# Substitutions in an antibody Fv against a USP8_dimer domain-containing protein

The target is a USP8_dimer domain-containing protein from Panagrellus redivivus.

Target sequence: MPLIKVCQSLDSLYNIAMAYLTEKDIEKAFGYFLRFVDAVVEQLPKHPNYSSITPEYNDKLCRRTIHAISTAEKLKTEIFKSYCS

Starting Fv, numbered sequentially along each chain: VH: DVQLQESGPSLVKPSQTLSLTCSVTGDSVTSQSWSWIRKFPGNRLEYMGFVNRSGSTGYNPSLKSRISITRDTSKNQYYLDLNSVTTEDTATYYCANSKLDYWGQGTLVTVSA VL: DIVLTQSPATLSVTPGNSVSLSCRASQSIEGGLHWYQQKSHESPRLLIKYAEILESGIPSRFSGSGSGTDFTLSINSVETEDFGMYFCQQNESRISTFGGGTKLEIK

Predicted starting complex, target first:
Amino acid sequence: MPLIKVCQSLDSLYNIAMAYLTEKDIEKAFGYFLRFVDAVVEQLPKHPNYSSITPEYNDKLCRRTIHAISTAEKLKTEIFKSYCS
Amino acid sequence: DVQLQESGPSLVKPSQTLSLTCSVTGDSVTSQSWSWIRKFPGNRLEYMGFVNRSGSTGYNPSLKSRISITRDTSKNQYYLDLNSVTTEDTATYYCANSKLDYWGQGTLVTVSA
Amino acid sequence: DIVLTQSPATLSVTPGNSVSLSCRASQSIEGGLHWYQQKSHESPRLLIKYAEILESGIPSRFSGSGSGTDFTLSINSVETEDFGMYFCQQNESRISTFGGGTKLEIK
Repeated sequence: MPLIKVCQSLDSLYNIAMAYLTEKDIEKAFGYFLRFVDAVVEQLPKHPNYSSITPEYNDKLCRRTIHAISTAEKLKTEIFKSYCS
Repeated sequence: DVQLQESGPSLVKPSQTLSLTCSVTGDSVTSQSWSWIRKFPGNRLEYMGFVNRSGSTGYNPSLKSRISITRDTSKNQYYLDLNSVTTEDTATYYCANSKLDYWGQGTLVTVSA
Repeated sequence: DIVLTQSPATLSVTPGNSVSLSCRASQSIEGGLHWYQQKSHESPRLLIKYAEILESGIPSRFSGSGSGTDFTLSINSVETEDFGMYFCQQNESRISTFGGGTKLEIK
């Protein structure tokens, strides 16, 4: 898969997670934030053209990854409360 | 299109529970996430919390020990209960979908002895 | 918690002039910043979503811009119907917060 298509998929994952967060569908938002983090941290660095990512786009990925991790941790806590109640 | 209508008392005494109903028409109460927001005198808005499609809730930390949001699918309604109210809870209360693009008209609740 | 600070608190303008309203966030916002209008005795109305996207049915004289911690709502050629309160709101976290508002009033 071309790098540009991979980046488009990352943007889509994050945007879907944000849409679910906005509408307070916390279970779905949690899942999409985790998929985004996995794709950025585990999958993207393995791409043959990974070195072609611009500094500007990489900075955006870093900010979004930090937000996604922090938000997923908070959502996990609330979801587990629902299951244990 | 979705329509939301708040109902409940306009006057509540301190220490009592404030209970409001939001009646939803044009959509099922289980098809979206629904929120409560309030506007204080002086025009400050506060997001109170939500109940989502799966029935999960989330509450503003400043209200977490006092607030409960529930729904009734047979009546197509969702509810706000705010316990142990004080005069500082005097506000206009709005129900809305959680995207906050559909709002009820709001109901003024005064907390006074 | 993400604190949203709006300035100025009150903005007086003659119809026909353009204005900009500021919203500053205590933490970087990656995209969950929205703008609402509330006129006297009305419910809030969504104007701008995700900092820059105009909501359907909102006049094109409204626009949003900004990123990170600094966001702006602009109204080009203010009309008499535009007077009222303006709020920014964040959905960057699980629990939303609102800015303190800017009152737009006739000069």

All structures and binding outcomes here are computed, with no laboratory measurement behind them.

## Light-chain N91D + E92V

In CDR-L3, light-chain Asn91 rests against target Thr22 and hydrogen-bonds to Lys24, while light-chain Glu92 contacts target His67 and bonds to it through the backbone. What happens with aspartate at 91 and valine at 92?

Predicted affinity decreases, so the starting design remains the template for the next variant. Asp91 bonds to target Thr22 instead of Lys24, and Val92 touches Met18 and His67 without the backbone bond. Partly burying a carboxylate beside neutral threonine may be costly, but neither substitution is tested alone.

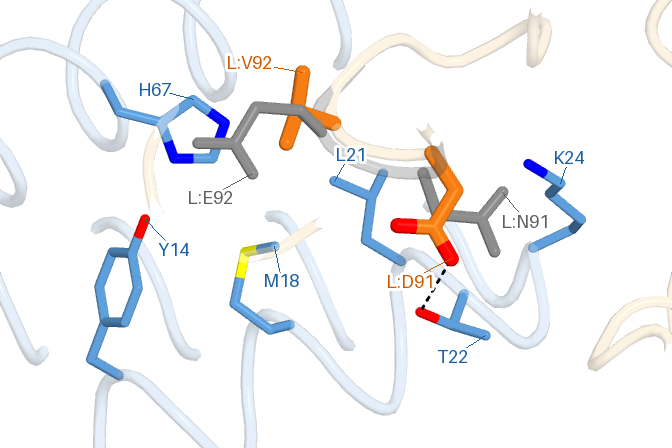
Light-chain N91D + E92V, with old side chains in gray, new ones in orange, and target residues including Met18, Thr22, Lys24 and His67 in blue. In every panel, a dashed line is a polar contact in that particular model; the text goes by what most predictions agree on, which may be fewer bonds.

## Heavy-chain R53E + light-chain E30M

Heavy-chain Arg53 in CDR-H2 forms salt bridges with target Glu23 and Asp25. Light-chain Glu30 in CDR-L1 pairs with target Arg63 and Arg64 and touches Tyr14. How do glutamate at 53 and methionine at 30 fare?

The pair is disfavored by the calculation and is dropped. Glu53 puts a negative charge near target Asp25, while Met30 keeps the old neighbors but cannot form salt bridges. Lost charge pairing at either site could be responsible.

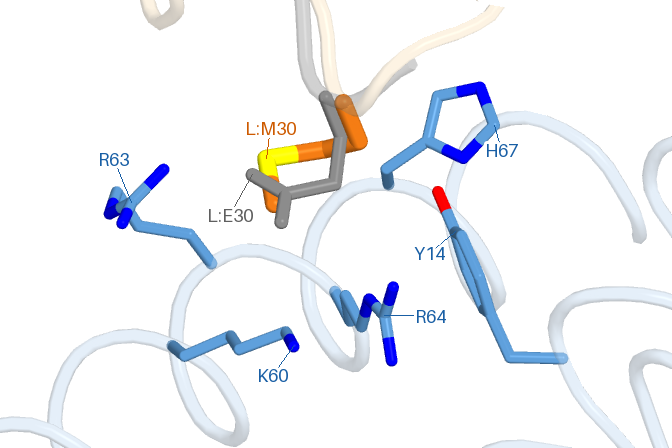
Light-chain E30M with target Tyr14, Arg63 and Arg64.

## Heavy-chain R53Y

Can tyrosine stand in for heavy-chain Arg53, the partner of target Glu23 and Asp25?

Predicted affinity falls sharply, and Arg53 stays. The variant cannot be placed reliably on the target, so its contacts are unknown. Since the variant with glutamate here suffers less, the bulky, rigid ring may be a problem beyond the missing charge.

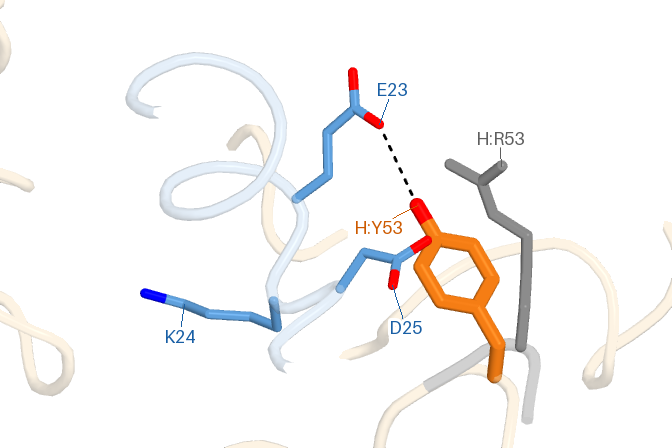
Heavy-chain R53Y with target Glu23, Lys24 and Asp25.

## Heavy-chain S33Q + S98Y

Heavy-chain Ser33 in CDR-H1 hydrogen-bonds to the backbone of target Glu23, and heavy-chain Ser98 in CDR-H3 lies against target Glu23 and Lys24. What follows when they become glutamine and tyrosine?

Together they are predicted to impair binding severely, and both serines are retained. No dependable binding geometry emerges. Larger side chains may not fit so close to the target, though either could be the cause.

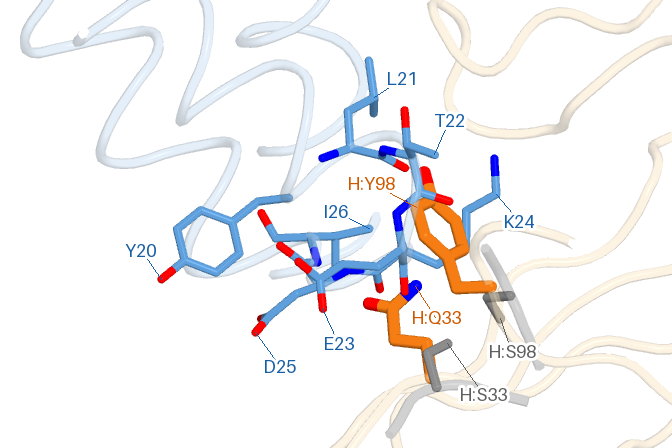
Heavy-chain S33Q + S98Y overlaid on the template's pose, with target Thr22, Glu23 and Lys24.

## Heavy-chain S33R + light-chain G32I

Arginine replaces heavy-chain Ser33, which bonds to the target's Glu23 backbone, and isoleucine replaces light-chain Gly32 in CDR-L1, which only grazes target Met18. Which way does the prediction move?

The combination is expected to hurt badly and is discarded. The modelled complex is too uncertain to read contacts from. Both substitutions add considerable bulk, so crowding at either site is plausible.

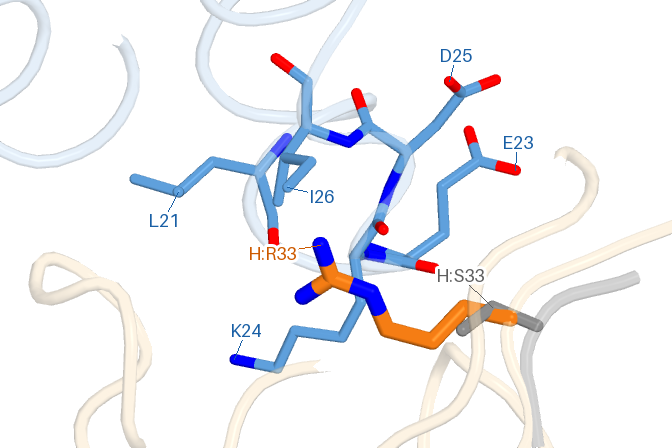
Heavy-chain S33R overlaid on the template's pose, with target Glu23, Lys24 and Asp25.

## Heavy-chain S56T + light-chain N91V

Heavy-chain Ser56 in CDR-H2 hydrogen-bonds to target Glu27, and light-chain Asn91 touches target Thr22 and bonds to Lys24. What do threonine at 56 and valine at 91 do?

Predicted affinity increases, and this variant becomes the template. Thr56 keeps the bond to target Glu27 and adds contact with Ile26. Val91 still touches target Thr22 but gives up the Lys24 bond, and heavy-chain Ser54 loses its bond to target Glu27. Added nonpolar surface may outweigh those losses, although the gain cannot be assigned to either substitution.

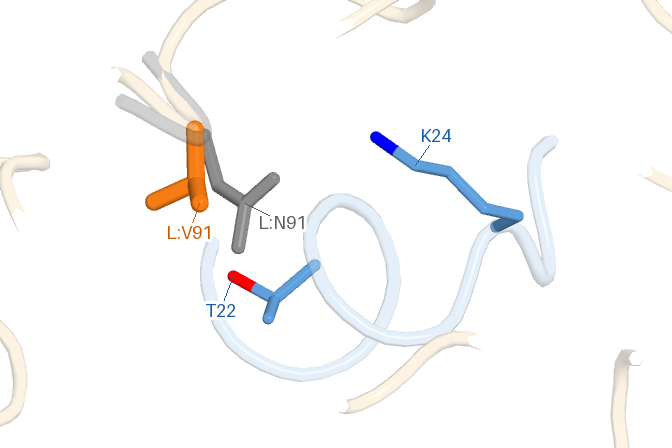
Light-chain N91V with target Thr22 and Lys24.

## Heavy-chain K99E

Heavy-chain Lys99 in CDR-H3 lies against target Glu23. What is the effect of reversing its charge?

The calculation strongly disfavors the reversal, so the template keeps lysine. Glu99 still touches target Glu23, bringing two negative charges together. Their repulsion probably outweighs the restored bond between heavy-chain Ser54 and target Glu27.

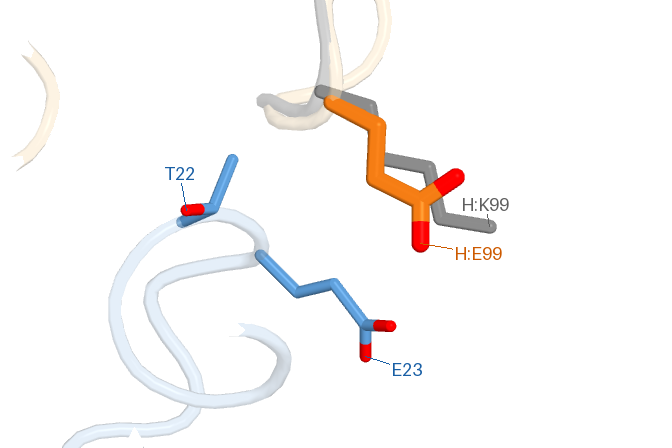
Heavy-chain K99E with target Thr22 and Glu23.

## Heavy-chain S33I

What if heavy-chain Ser33, with its hydrogen bond to the target's Glu23 backbone, becomes isoleucine and nothing else changes?

There is a large fall in predicted affinity, and serine stays. No trustworthy placement is found. Isoleucine is branched and has no hydroxyl, and all three variants that enlarge this residue fare very poorly, which suggests a tight space.

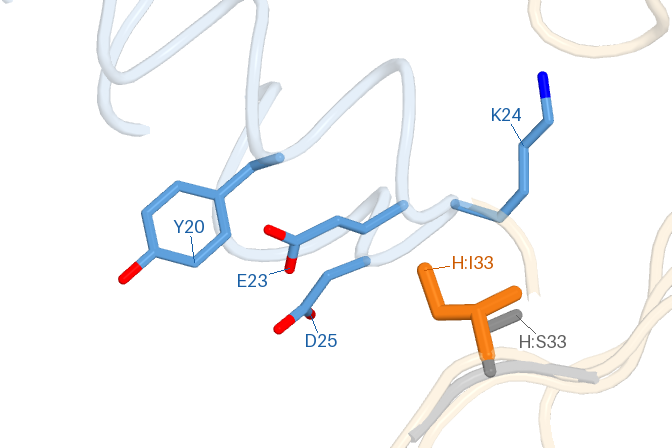
Heavy-chain S33I overlaid on the template's pose, with target Glu23, Lys24 and Asp25.

## Heavy-chain F50E

Heavy-chain Phe50 in CDR-H2 sits against target Lys24 and Ile26. How does glutamate compare beside this lysine?

It is predicted to impair binding greatly and is not kept. The arrangement of the complex becomes uncertain. The ring likely covers the hydrocarbon parts of target Lys24 and Ile26, a job that a carboxylate does poorly even with a positive charge nearby.

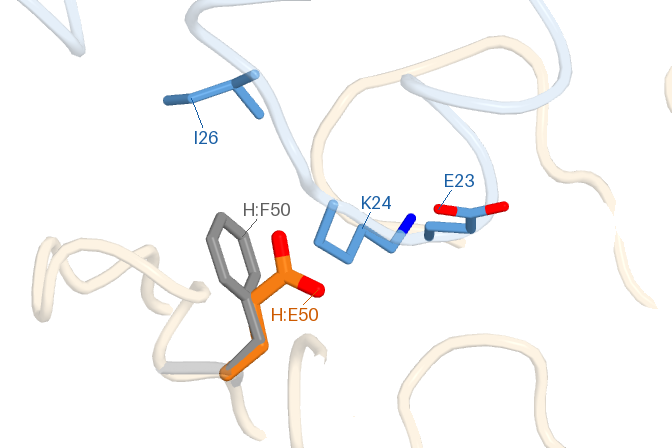
Heavy-chain F50E with target Lys24 and Ile26.

## Light-chain E92A

In the template, light-chain Glu92 touches target His67 and hydrogen-bonds to it through both backbone and side chain. What does trimming it to alanine do?

Predicted affinity rises, and Ala92 joins the template. The backbone bond and the contact with target His67 survive. The lost side-chain bond may not have repaid the cost of immobilizing and partly desolvating glutamate, though the contacts alone do not explain the gain.

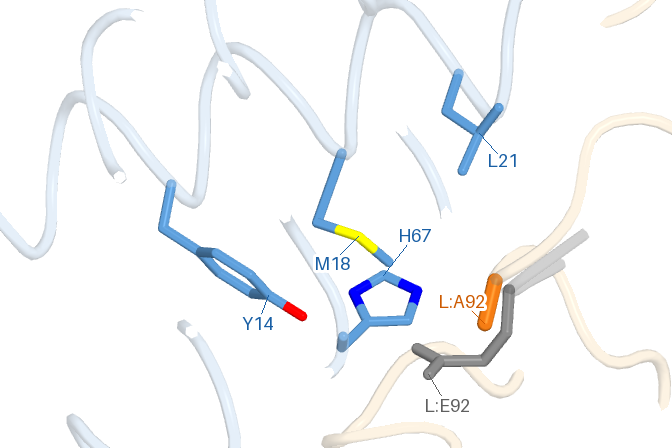
Light-chain E92A with target Met18 and His67.

## Heavy-chain R53K

Heavy-chain Arg53 now pairs with target Glu23 and sits near the like-charged Lys28. Does a switch to lysine matter?

Predicted affinity is essentially unchanged, and the template retains arginine. Lys53 forms a salt bridge with target Asp25 instead, so either positive side chain appears to suit this acidic patch.

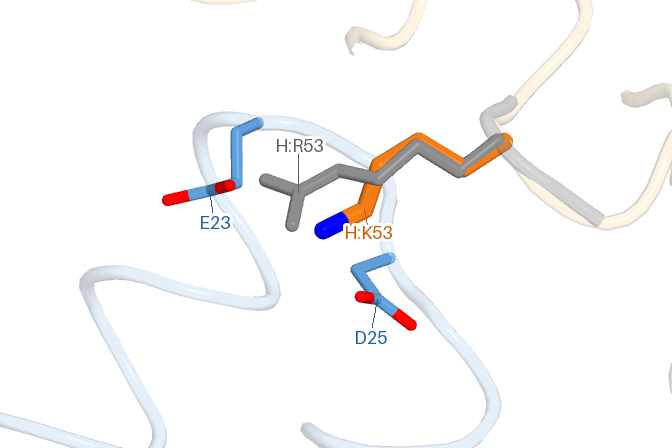
Heavy-chain R53K with target Glu23 and Asp25.

## Heavy-chain S54R

Heavy-chain Ser54 in CDR-H2 makes only glancing contact with target Glu27. What comes of placing arginine there?

The calculation has no clear preference, so Ser54 remains. Arg54 forms salt bridges with target Asp25 and Glu27 but also approaches Lys28. That repulsion, along with the cost of ordering a long side chain, may cancel the attraction.

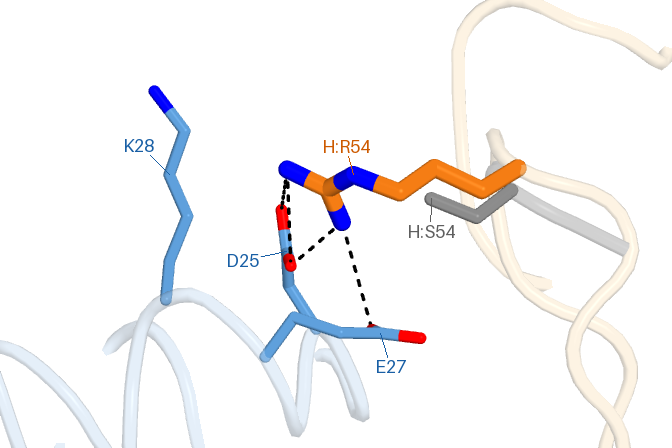
Heavy-chain S54R with target Asp25, Glu27 and Lys28.

## Light-chain R94L

Light-chain Arg94 in CDR-L3 forms a salt bridge with target Glu78, lies along Ile26 and Leu75, and bonds to Lys24 through its own backbone. How does leucine perform in its place?

Leucine is predicted to improve binding and enters the template. It keeps the backbone bond and nestles among target Leu21, Ile26 and Leu75. Matching this hydrophobic patch seems worth more than the salt bridge. Elsewhere, heavy-chain Ser33 and Asn52 trade their respective bonds to target Glu23 and Glu27 for contact with Lys24, which heavy-chain Tyr47 no longer touches.

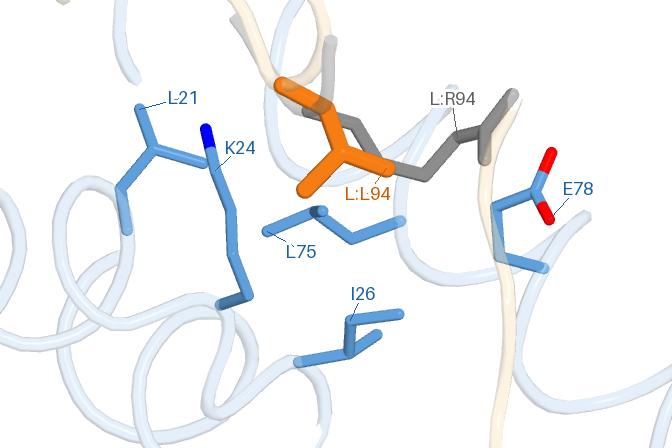
Light-chain R94L with target Leu21, Ile26, Leu75 and Glu78.

## Heavy-chain N52D + K99M

Heavy-chain Asn52 in CDR-H2 touches target Lys24 and bonds to its backbone, while heavy-chain Lys99 meets target Glu23. What results from aspartate at 52 and methionine at 99?

This pair is expected to hurt, and the template stands. Asp52 loses the bond and merely brushes target Lys24 and Ile26, while Met99 shifts to Thr22. New contacts elsewhere, including a bond from heavy-chain Thr56 to target Ser82, do not compensate. The cause could be the missing amide donor at 52, the missing positive charge at 99, or both.

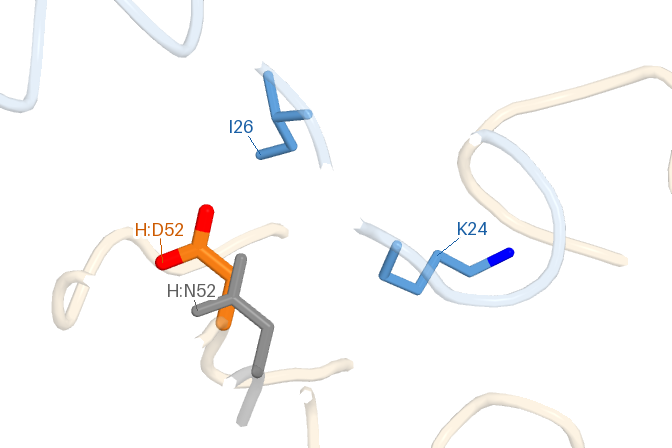
Heavy-chain N52D with target Lys24 and Ile26.

## Light-chain L94I

Light-chain Leu94 contacts target Leu21, Ile26 and Leu75, with a backbone bond to Lys24. Does its isomer isoleucine behave differently?

Predicted affinity holds about level, and leucine is retained. Ile94 keeps the backbone bond and contacts target Lys74 and Leu75, while the heavy-chain bonds from Ser33 to target Glu23 and from Asn52 to target Glu27 return. The site seems to accept either aliphatic shape.

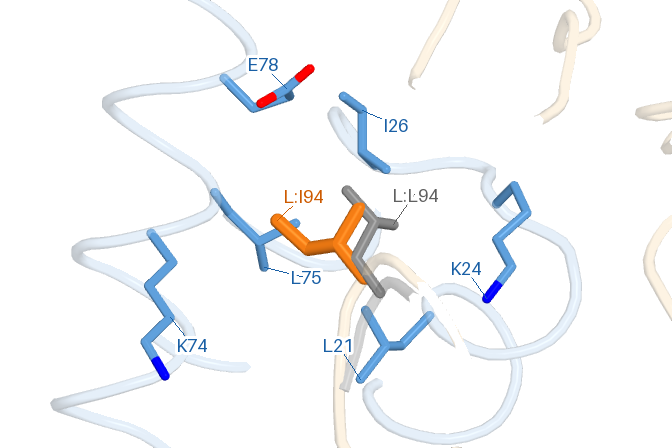
Light-chain L94I with target Leu21, Ile26, Lys74 and Leu75.

## Light-chain A92L

Light-chain Ala92 touches target His67 and bonds to it through the backbone. What does the larger leucine change?

It is expected neither to help nor to hurt, so alanine stays. Leu92 makes the same contacts with target His67, amid small gains and losses elsewhere. Its extra carbons apparently find little to engage.

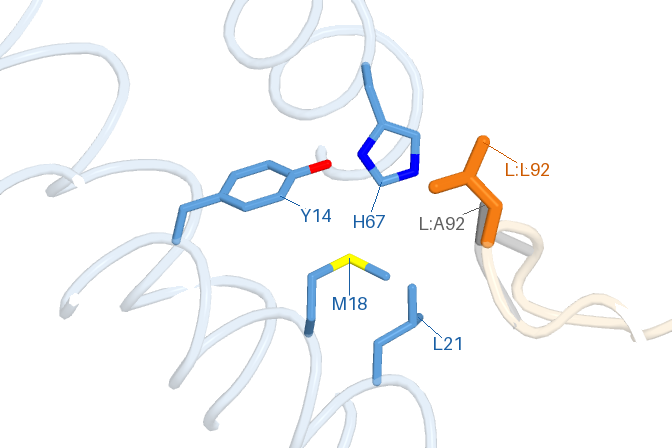
Light-chain A92L with target Met18 and His67.

## The resulting design

The best design carries heavy-chain S56T and light-chain N91V + E92A + R94L. Its predicted affinity is far higher than that of the starting Fv, and its interface is modelled with confidence.

Final sequence: VH: DVQLQESGPSLVKPSQTLSLTCSVTGDSVTSQSWSWIRKFPGNRLEYMGFVNRSGTTGYNPSLKSRISITRDTSKNQYYLDLNSVTTEDTATYYCANSKLDYWGQGTLVTVSA VL: DIVLTQSPATLSVTPGNSVSLSCRASQSIEGGLHWYQQKSHESPRLLIKYAEILESGIPSRFSGSGSGTDFTLSINSVETEDFGMYFCQQVASLISTFGGGTKLEIK

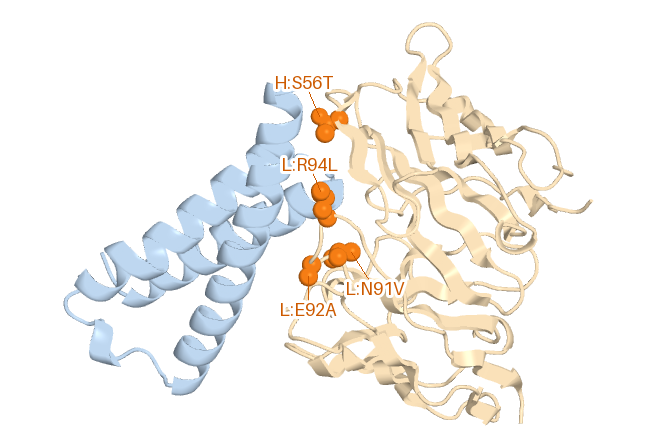
The whole final complex, with the target in pale blue, the binder in pale orange and the side chains that differ from the start as orange spheres.

## What this target wants from a binder

The modelled interface centers on target residues Thr22 to Ile26, especially Lys24. Around that lysine, the predictions favor a small heavy-chain Ser33 and an aromatic heavy-chain Phe50. Heavy-chain Asn52 and Ser98 also appear worth keeping, as does light-chain Glu30 opposite target Arg63 and Arg64, though these three are changed only in pairs. Near target Glu23 and Asp25, positive side chains are favored: lysine at heavy-chain 99, and arginine or lysine at heavy-chain 53.

In CDR-L3, the predictions favor nonpolar side chains with the backbone hydrogen bonds intact. Leucine or isoleucine at light-chain 94 suits the patch around target Leu75, and alanine suffices at light-chain 92 beside target His67. Light-chain Val91 and heavy-chain Thr56 are favored as a pair.

The predictions argue against bulk at heavy-chain 33, tyrosine at heavy-chain 53, and glutamate at heavy-chain 50 or 99. Extra salt bridges from heavy-chain 54, where the target presents mixed charges, bring no predicted gain.